The target was a nitroreductase family protein from Thermomonas sp.

Target sequence: MLTLADLDTRHSIPTRQLGEPGPSPTQLLRMLQTAVRVPDHGKRVPFRFLRIEGNARQALADAAAARLRQREPGVDTALEDKLRSRFTVPPVTVAIIARLGVDAKIPEVERFISASFTSLMLLLAAHAEGFGAQLLTGWISYDRPFLEDTLGLAADEQLIGTIAIGTPLIEVRDRVRPDAAELLSDWVPR

Starting 64-residue minibinder: VNLDDPEFEAEVFRLLNEAMREEYGADYPFNPEIDLALMRSFFEDHPDASIEDFIAFFFAEDDI

Structure prediction before any mutation:
Amino acid sequence: MLTLADLDTRHSIPTRQLGEPGPSPTQLLRMLQTAVRVPDHGKRVPFRFLRIEGNARQALADAAAARLRQREPGVDTALEDKLRSRFTVPPVTVAIIARLGVDAKIPEVERFISASFTSLMLLLAAHAEGFGAQLLTGWISYDRPFLEDTLGLAADEQLIGTIAIGTPLIEVRDRVRPDAAELLSDWVPR
Amino acid sequence: VNLDDPEFEAEVFRLLNEAMREEYGADYPFNPEIDLALMRSFFEDHPDASIEDFIAFFFAEDDI
């Protein structure tokens, strides 16, 4: 039985603290099968996933660092190396991709929202299986040359982010969360 | 800063562990190949930086 207490225990684990083993291919597919159980207006399935593991991790890390140097000539070597570690340290990374082609009935933003739900569901599925995970975004999620030339996204696809998954090497203390009472108000008729 | 001084390296790792315990309640499981490389790259780029500057760099999330 899923409880609020179970949900409250989920925390991001920094990517450099995610180690071996990662989810096996069967475990990852099982987690993704859970992750696709999201509200999806018109049942468009506006999402897909890329798995990055093994030797592909280094190749992606090198491509990301090369793109960073193109974007920012003179960027610190340390920043390039830190970016590489985002992809090389965790045993598995999953790119969450929104498919946003032309649709006469279902607005693009609603399809983007559905795709974004799968990222949260995957974080929960990883937690349920005893893995640590972290969703990261940043300039990689928006840089069309990287998305199209390296990740192979179509022009009408967007990257929601990347989820690194592995065995947590630390236990994370709960972080301070916003007070929900301060965020709730009644709608009143104008 | 002397990157070949083993006392410098030990102090960096001591402060990393302290920060990890404060933030996450755990010791940091060092990866010498990656963590030493990051440390060397940082201080080569920023030779006048403090160890605390490196710790902040190390734990900073580059983008969310």
């Amino acid at each position: 039985m899923l409880t609020l207490a179970d949900l409250d225990t989920r925390h991001s684990i920094p990517t450099r603290q995610l180690g071996e083993p990662g989810p096996s291919p069967t475990q990852l597919l099982r987690m993704l099968q859970t992750a696709v159980r999201v509200p999806d207006h018109g049942k468009r399935v506006p999402f897909r996933f890329l798995r990055i593991e093994g030797n592909a991790r280094q190749a992606l890390a090198d491509a990301a660092a090369a793109r960073l140097r193109q974007r920012e000539p003179g960027v610190d070597t340390a920043l390039e190396d830190k970016l590489r570690s985002r992809f090389t340290v965790p045993p598995v990374t999953v790119a969450i991709i929104a498919r946003l082609g032309v649709d006469a009935k279902i607005p693009e933003v609603e399809r983007f929202i559905s795709a974004s739900f799968t990222s949260l569901m995957l974080l929960l599925a990883a937690h349920a299986e005893g893995f640590g995970a972290q969703l990261l975004t940043g300039w990689i999620s928006y840089d069309r040359p990287f998305l199209e030339d390296t990740l192979g996204l179509a022009a009408d696809e967007q990257l929601i982010g990347t989820i690194a998954i592995g065995t947590p090497l630390i236990e994370v203390r709960d972080r301070v969360r916003p007070d929900a009472a301060e965020l709730l108000s009644d709608w009143v008729p104008r | 800063v002397n990157l070949d001084d083993p006392e410098f390296e030990a102090e960096v790792f001591r402060l990393l562990n302290e920060a990890m315990r404060e933030e996450y309640g755990a010791d940091y499981p060092f990866n010498p190949e990656i963590d030493l490389a990051l440390m060397r790259s940082f201080f080569e780029d920023h030779p006048d930086a403090s160890i605390e500057d490196f710790i902040a760099f190390f734990f900073a999330e580059d983008d969310i």

The site on the target comprised a helical stretch from T77 to V89, strand residues Q134 and L136, and loops bearing P14, R16, Q17, D76 and L169 to R173. All structures and binding outcomes here were computed predictions, not experimental measurements.

## Mutant 1

The mutations were I to F at position 34, which grazed target V89, and A to G at position 37, which had no steady contact. The predicted effect was neutral, and neither was kept. F34 lay against target R16 and S85, apparently without net benefit.

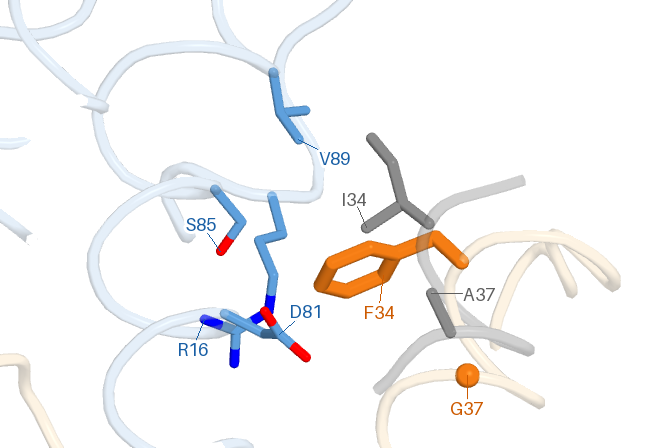
I to F at 34 and A to G at 37 near target R16, D81, S85 and V89, with old side chains gray, new ones orange and target residues blue. Throughout, dashed lines are the polar contacts of just the one model drawn; the discussion ignores those that don't recur across predictions.

## Mutant 2

Loop position 29, against target Q17 and L169, went from P to V, and position 58, backbone-bonded to target R16, from F to L. The modelled interface improved greatly, making this the running best. V29 gained a backbone hydrogen bond to Q17, L58 packed against R16, and binder D63 formed a salt bridge with target R86. Replacing proline frees a backbone NH, which may have helped, though neither mutation was tested alone.

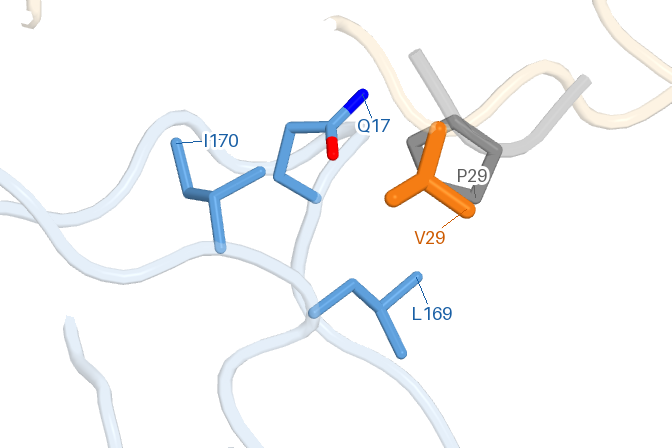
P to V at 29, with target Q17, L169 and I170.

## Mutant 3

R to L at position 21, which brushed target R173, accompanied F to Y at position 57, which lay against target A78, L79 and K82. By the model, this mutant was far less likely to bind. Y57 hydrogen-bonded to the A78 backbone but left L79, and binder L38 and S41 also lost packing. The hydroxyl may have disturbed a snug nonpolar fit.

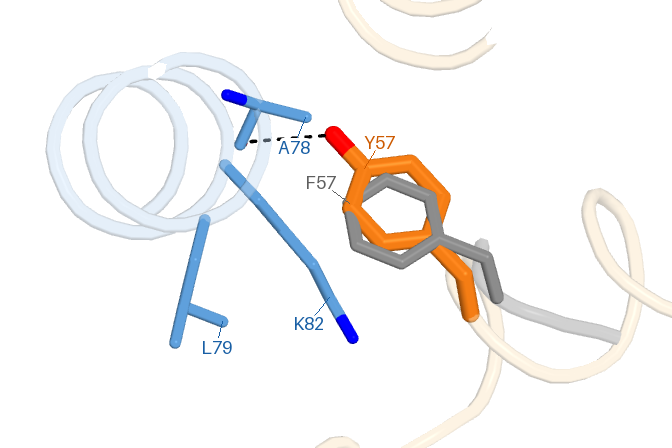
F to Y at 57, with target A78, L79 and K82.

## Mutant 4

F became L at both positions 42 and 57, whose rings shared target A78. The predicted effect was strongly negative. The model could not place the binder reliably, perhaps because two smaller side chains underfilled this patch.

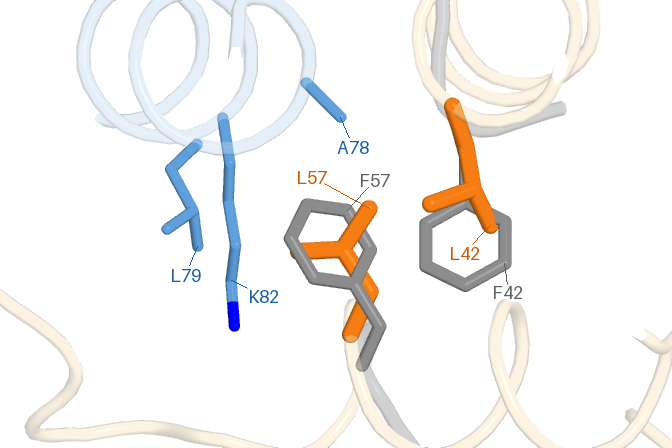
F to L at 57 and 42, with target A78, L79 and K82.

## Mutant 5

S to K at position 41, which touched target A78 and hydrogen-bonded to target D81, was paired with F to Y at position 57. The modelled interface deteriorated sharply, leaving no dependable pose. Lysine could in principle pair with D81, but its length or the tyrosine may have interfered.

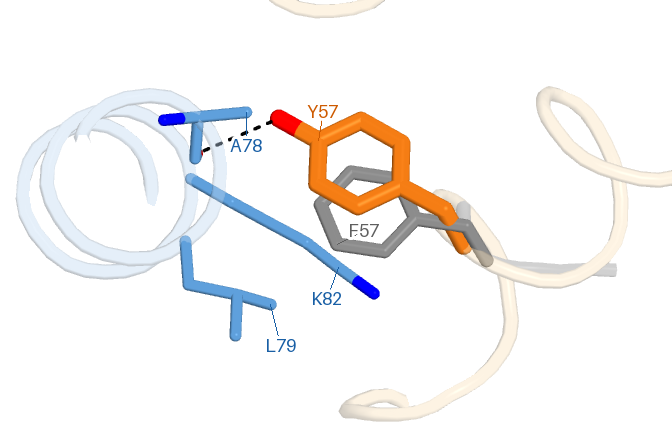
F to Y at 57, with target A78, L79 and K82.

## Mutant 6

This mutant carried A to L at position 26, against target I170, and L to Q at position 58, against target R16. Binding became much less likely, by the model. With the pose uncertain, crowding at 26 and lost nonpolar packing at 58 were only possible causes.

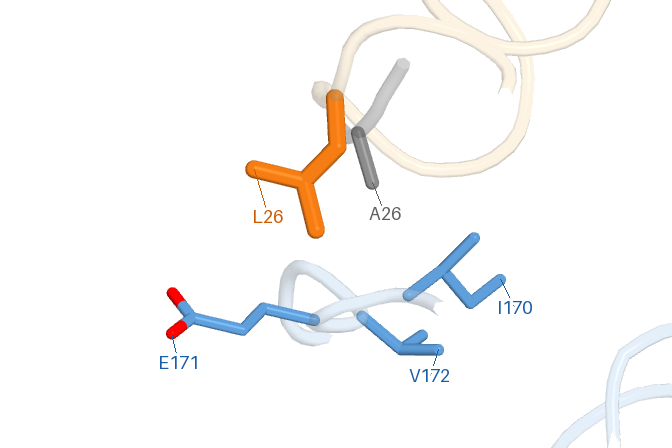
A to L at 26, with target I170, E171 and V172.

## Mutant 7

E to Y at position 22, then without a steady contact, came with F to A at position 57, on the target helix. The predicted effect was heavily negative. No convincing complex emerged, plausibly because alanine could not replace the ring's packing.

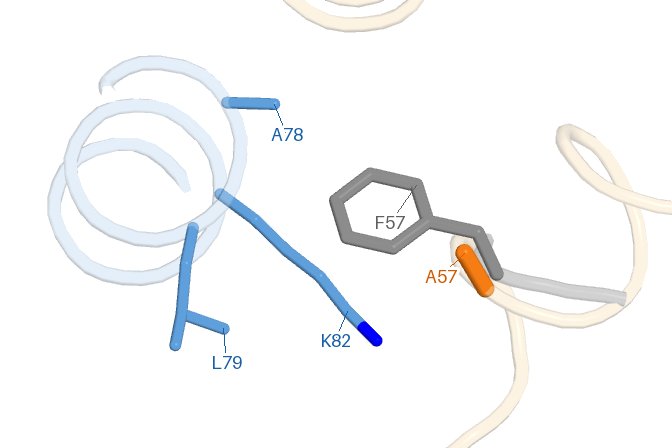
F to A at 57, with target A78, L79 and K82.

## Mutant 8

Two small residues changed: A to R at position 26, beside target I170, and S to W at position 41, beside target A78 and D81. The modelled interface deteriorated severely. The binder found no settled placement, suggesting that one or both sites lacked room.

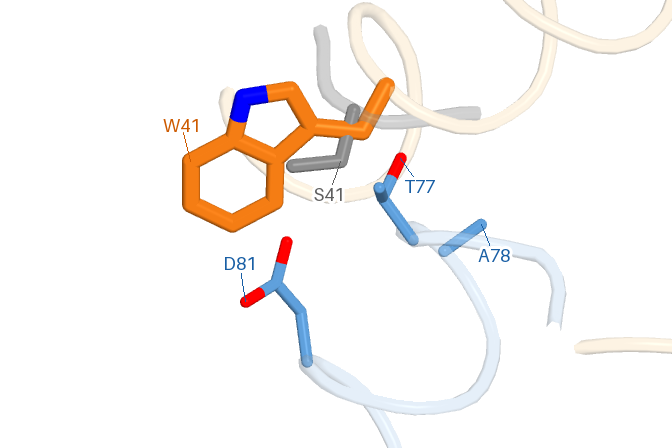
S to W at 41, with target T77, A78 and D81.

## Mutant 9

The mutations were M to F at position 20, against target Q17 and I170, and F to Y at position 42, against target A78. By the model, the mutant was more likely to bind, and it became the running best. F20 additionally reached target P14 and Y42 held A78, although binder D63 lost its salt bridge. Ring packing against proline may have contributed, but the mutations were not separated.

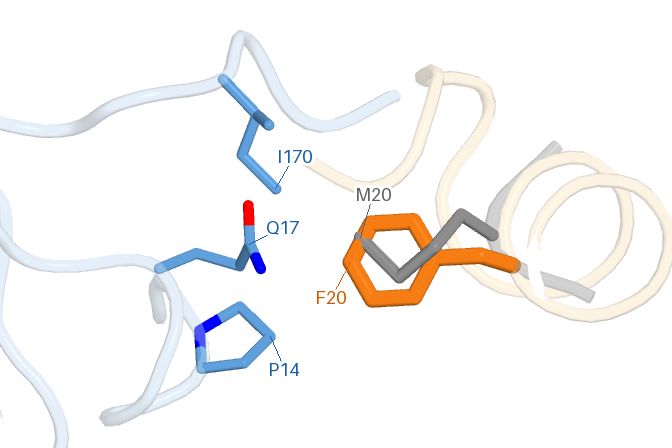
M to F at 20, with target P14, Q17 and I170.

## Mutant 10

L to R at position 15, which had no stable target contact, joined Y to E at position 28, which rested on target Q17. A large negative effect was predicted. E28 merely skimmed target I170, and binder V29 and L58 lost contacts, despite a new salt bridge from binder D35 to target R16. The ring may have braced its loop.

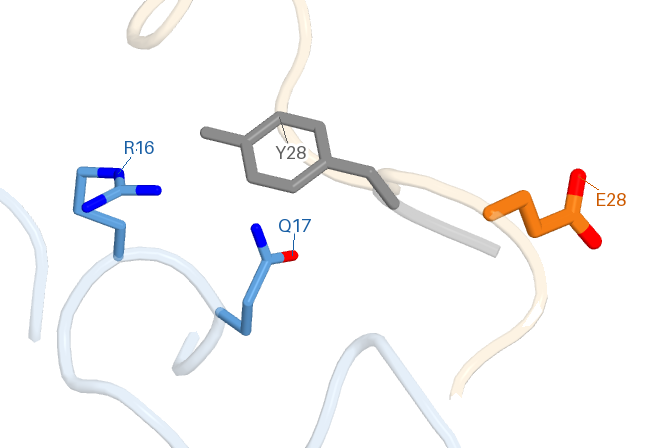
Y to E at 28, with target R16 and Q17.

## Mutant 11

D to V at position 45 replaced an acid that lay near the like-charged target D76 and hydrogen-bonded to the target backbone at T77 and A78. F to M at position 57, on the same helix, accompanied it. The modelled interface deteriorated. V45 lost those hydrogen bonds and M57 lost A78, which possibly outweighed any relief of charge repulsion.

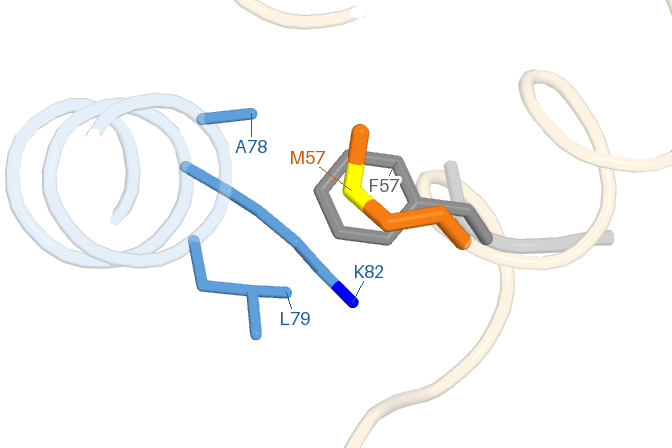
F to M at 57, with target A78, L79 and K82.

## Mutant 12

A to G at position 26, against target I170, was combined with L to F at position 58, against target R16. Predicted binding was essentially unchanged, so the running best stood. G26 gave up I170, while F58 held R16, binder E61 engaged target Q134 and L136, and binder D63 reached target L79. Gains and losses may have cancelled.

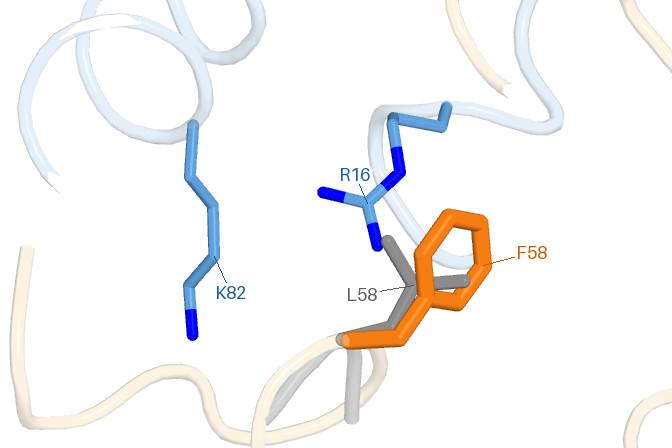
L to F at 58, with target R16 and K82.

## Mutant 13

Here L to F at position 58, against target R16, came with E to L at position 22, now backbone-bonded to target R173. The predicted effect was positive, giving a new running best. L22 kept its bond, and binder E61 and D63 gained the same contacts as in mutant 12. Retaining A26 or introducing L22 could account for the difference between these mutants.

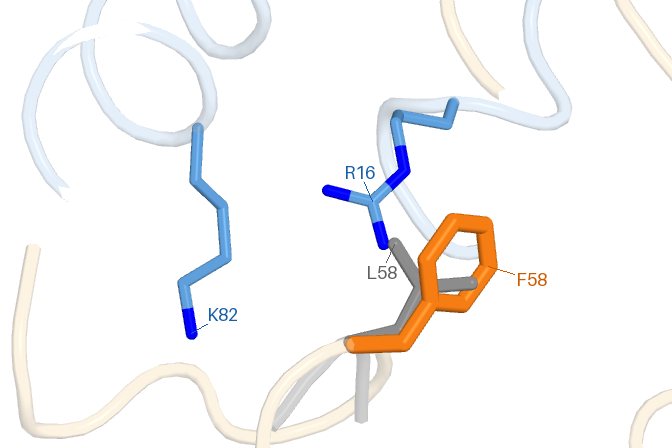
L to F at 58, with target R16 and K82.

## Mutant 14

Y to K at position 24 replaced a residue that touched target P14 and V172 and backbone-bonded to target R173. L to K at position 38 replaced one against target D81 and K82. The mutant was far less likely to bind, by the model. Its pose was unresolved; charge probably suited nonpolar packing poorly, especially beside K82.

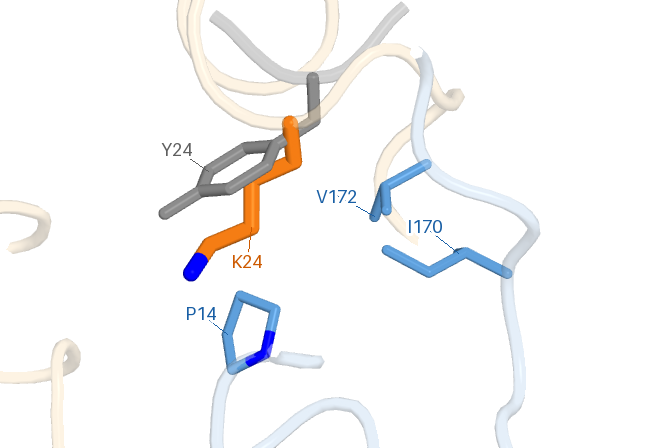
Y to K at 24, laid onto the earlier design's pose, with target P14, I170 and V172.

## Mutant 15

D to F at position 27, which grazed target I170, accompanied E to N at position 61, which hydrogen-bonded to target Q134 and touched target L136. The modelled interface deteriorated greatly. F27 gained nothing, N61 scarcely reached Q134, and binder F20 and D63 lost contacts, including D63's salt bridge with target K82. Asparagine may have been too short to anchor the tail.

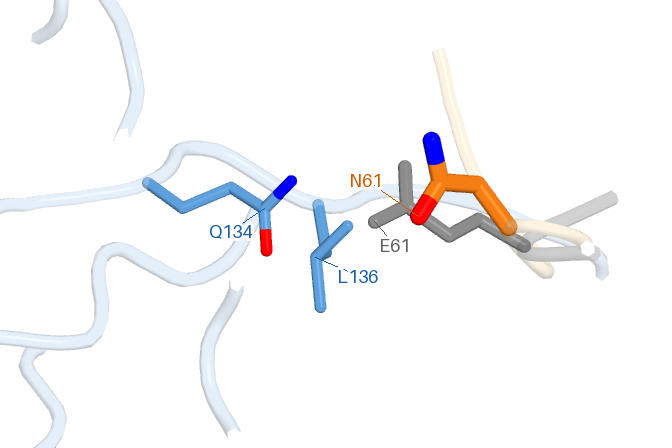
E to N at 61, with target Q134 and L136.

## What the predictions favored

Mutant 13 was the overall best, with a confidently modelled interface and far better predicted binding than the start. It carried F20, L22, V29 and Y42, with position 58 restored to F.

Final sequence: VNLDDPEFEAEVFRLLNEAFRLEYGADYVFNPEIDLALMRSYFEDHPDASIEDFIAFFFAEDDI

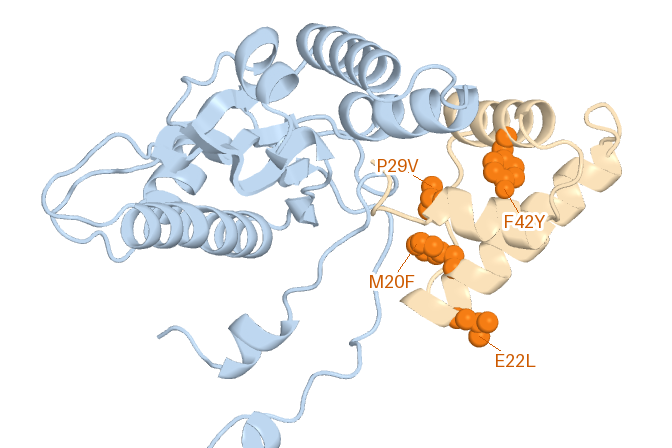
The final complex, with the target pale blue, the binder pale orange and side chains differing from the start as orange spheres.

Because mutations came in pairs, individual preferences remained inferences. Along the target's loops, the predictions favored binder rings at 20, 24 and 28 against P14, Q17, I170 and V172, a small residue at 26, valine at 29, and a nonpolar residue at 58 against R16. Along the target's helix, they favored the binder's nonpolar L38, small S41, an aromatic at 42, hydrogen-bonding D45 and especially F57, since every mutant replacing it fared worse. Binder E61 supplied the reach to target Q134. The changes to avoid were bulk at 26 or 41, charge at 24, 28 or 38, and a shorter side chain at 61.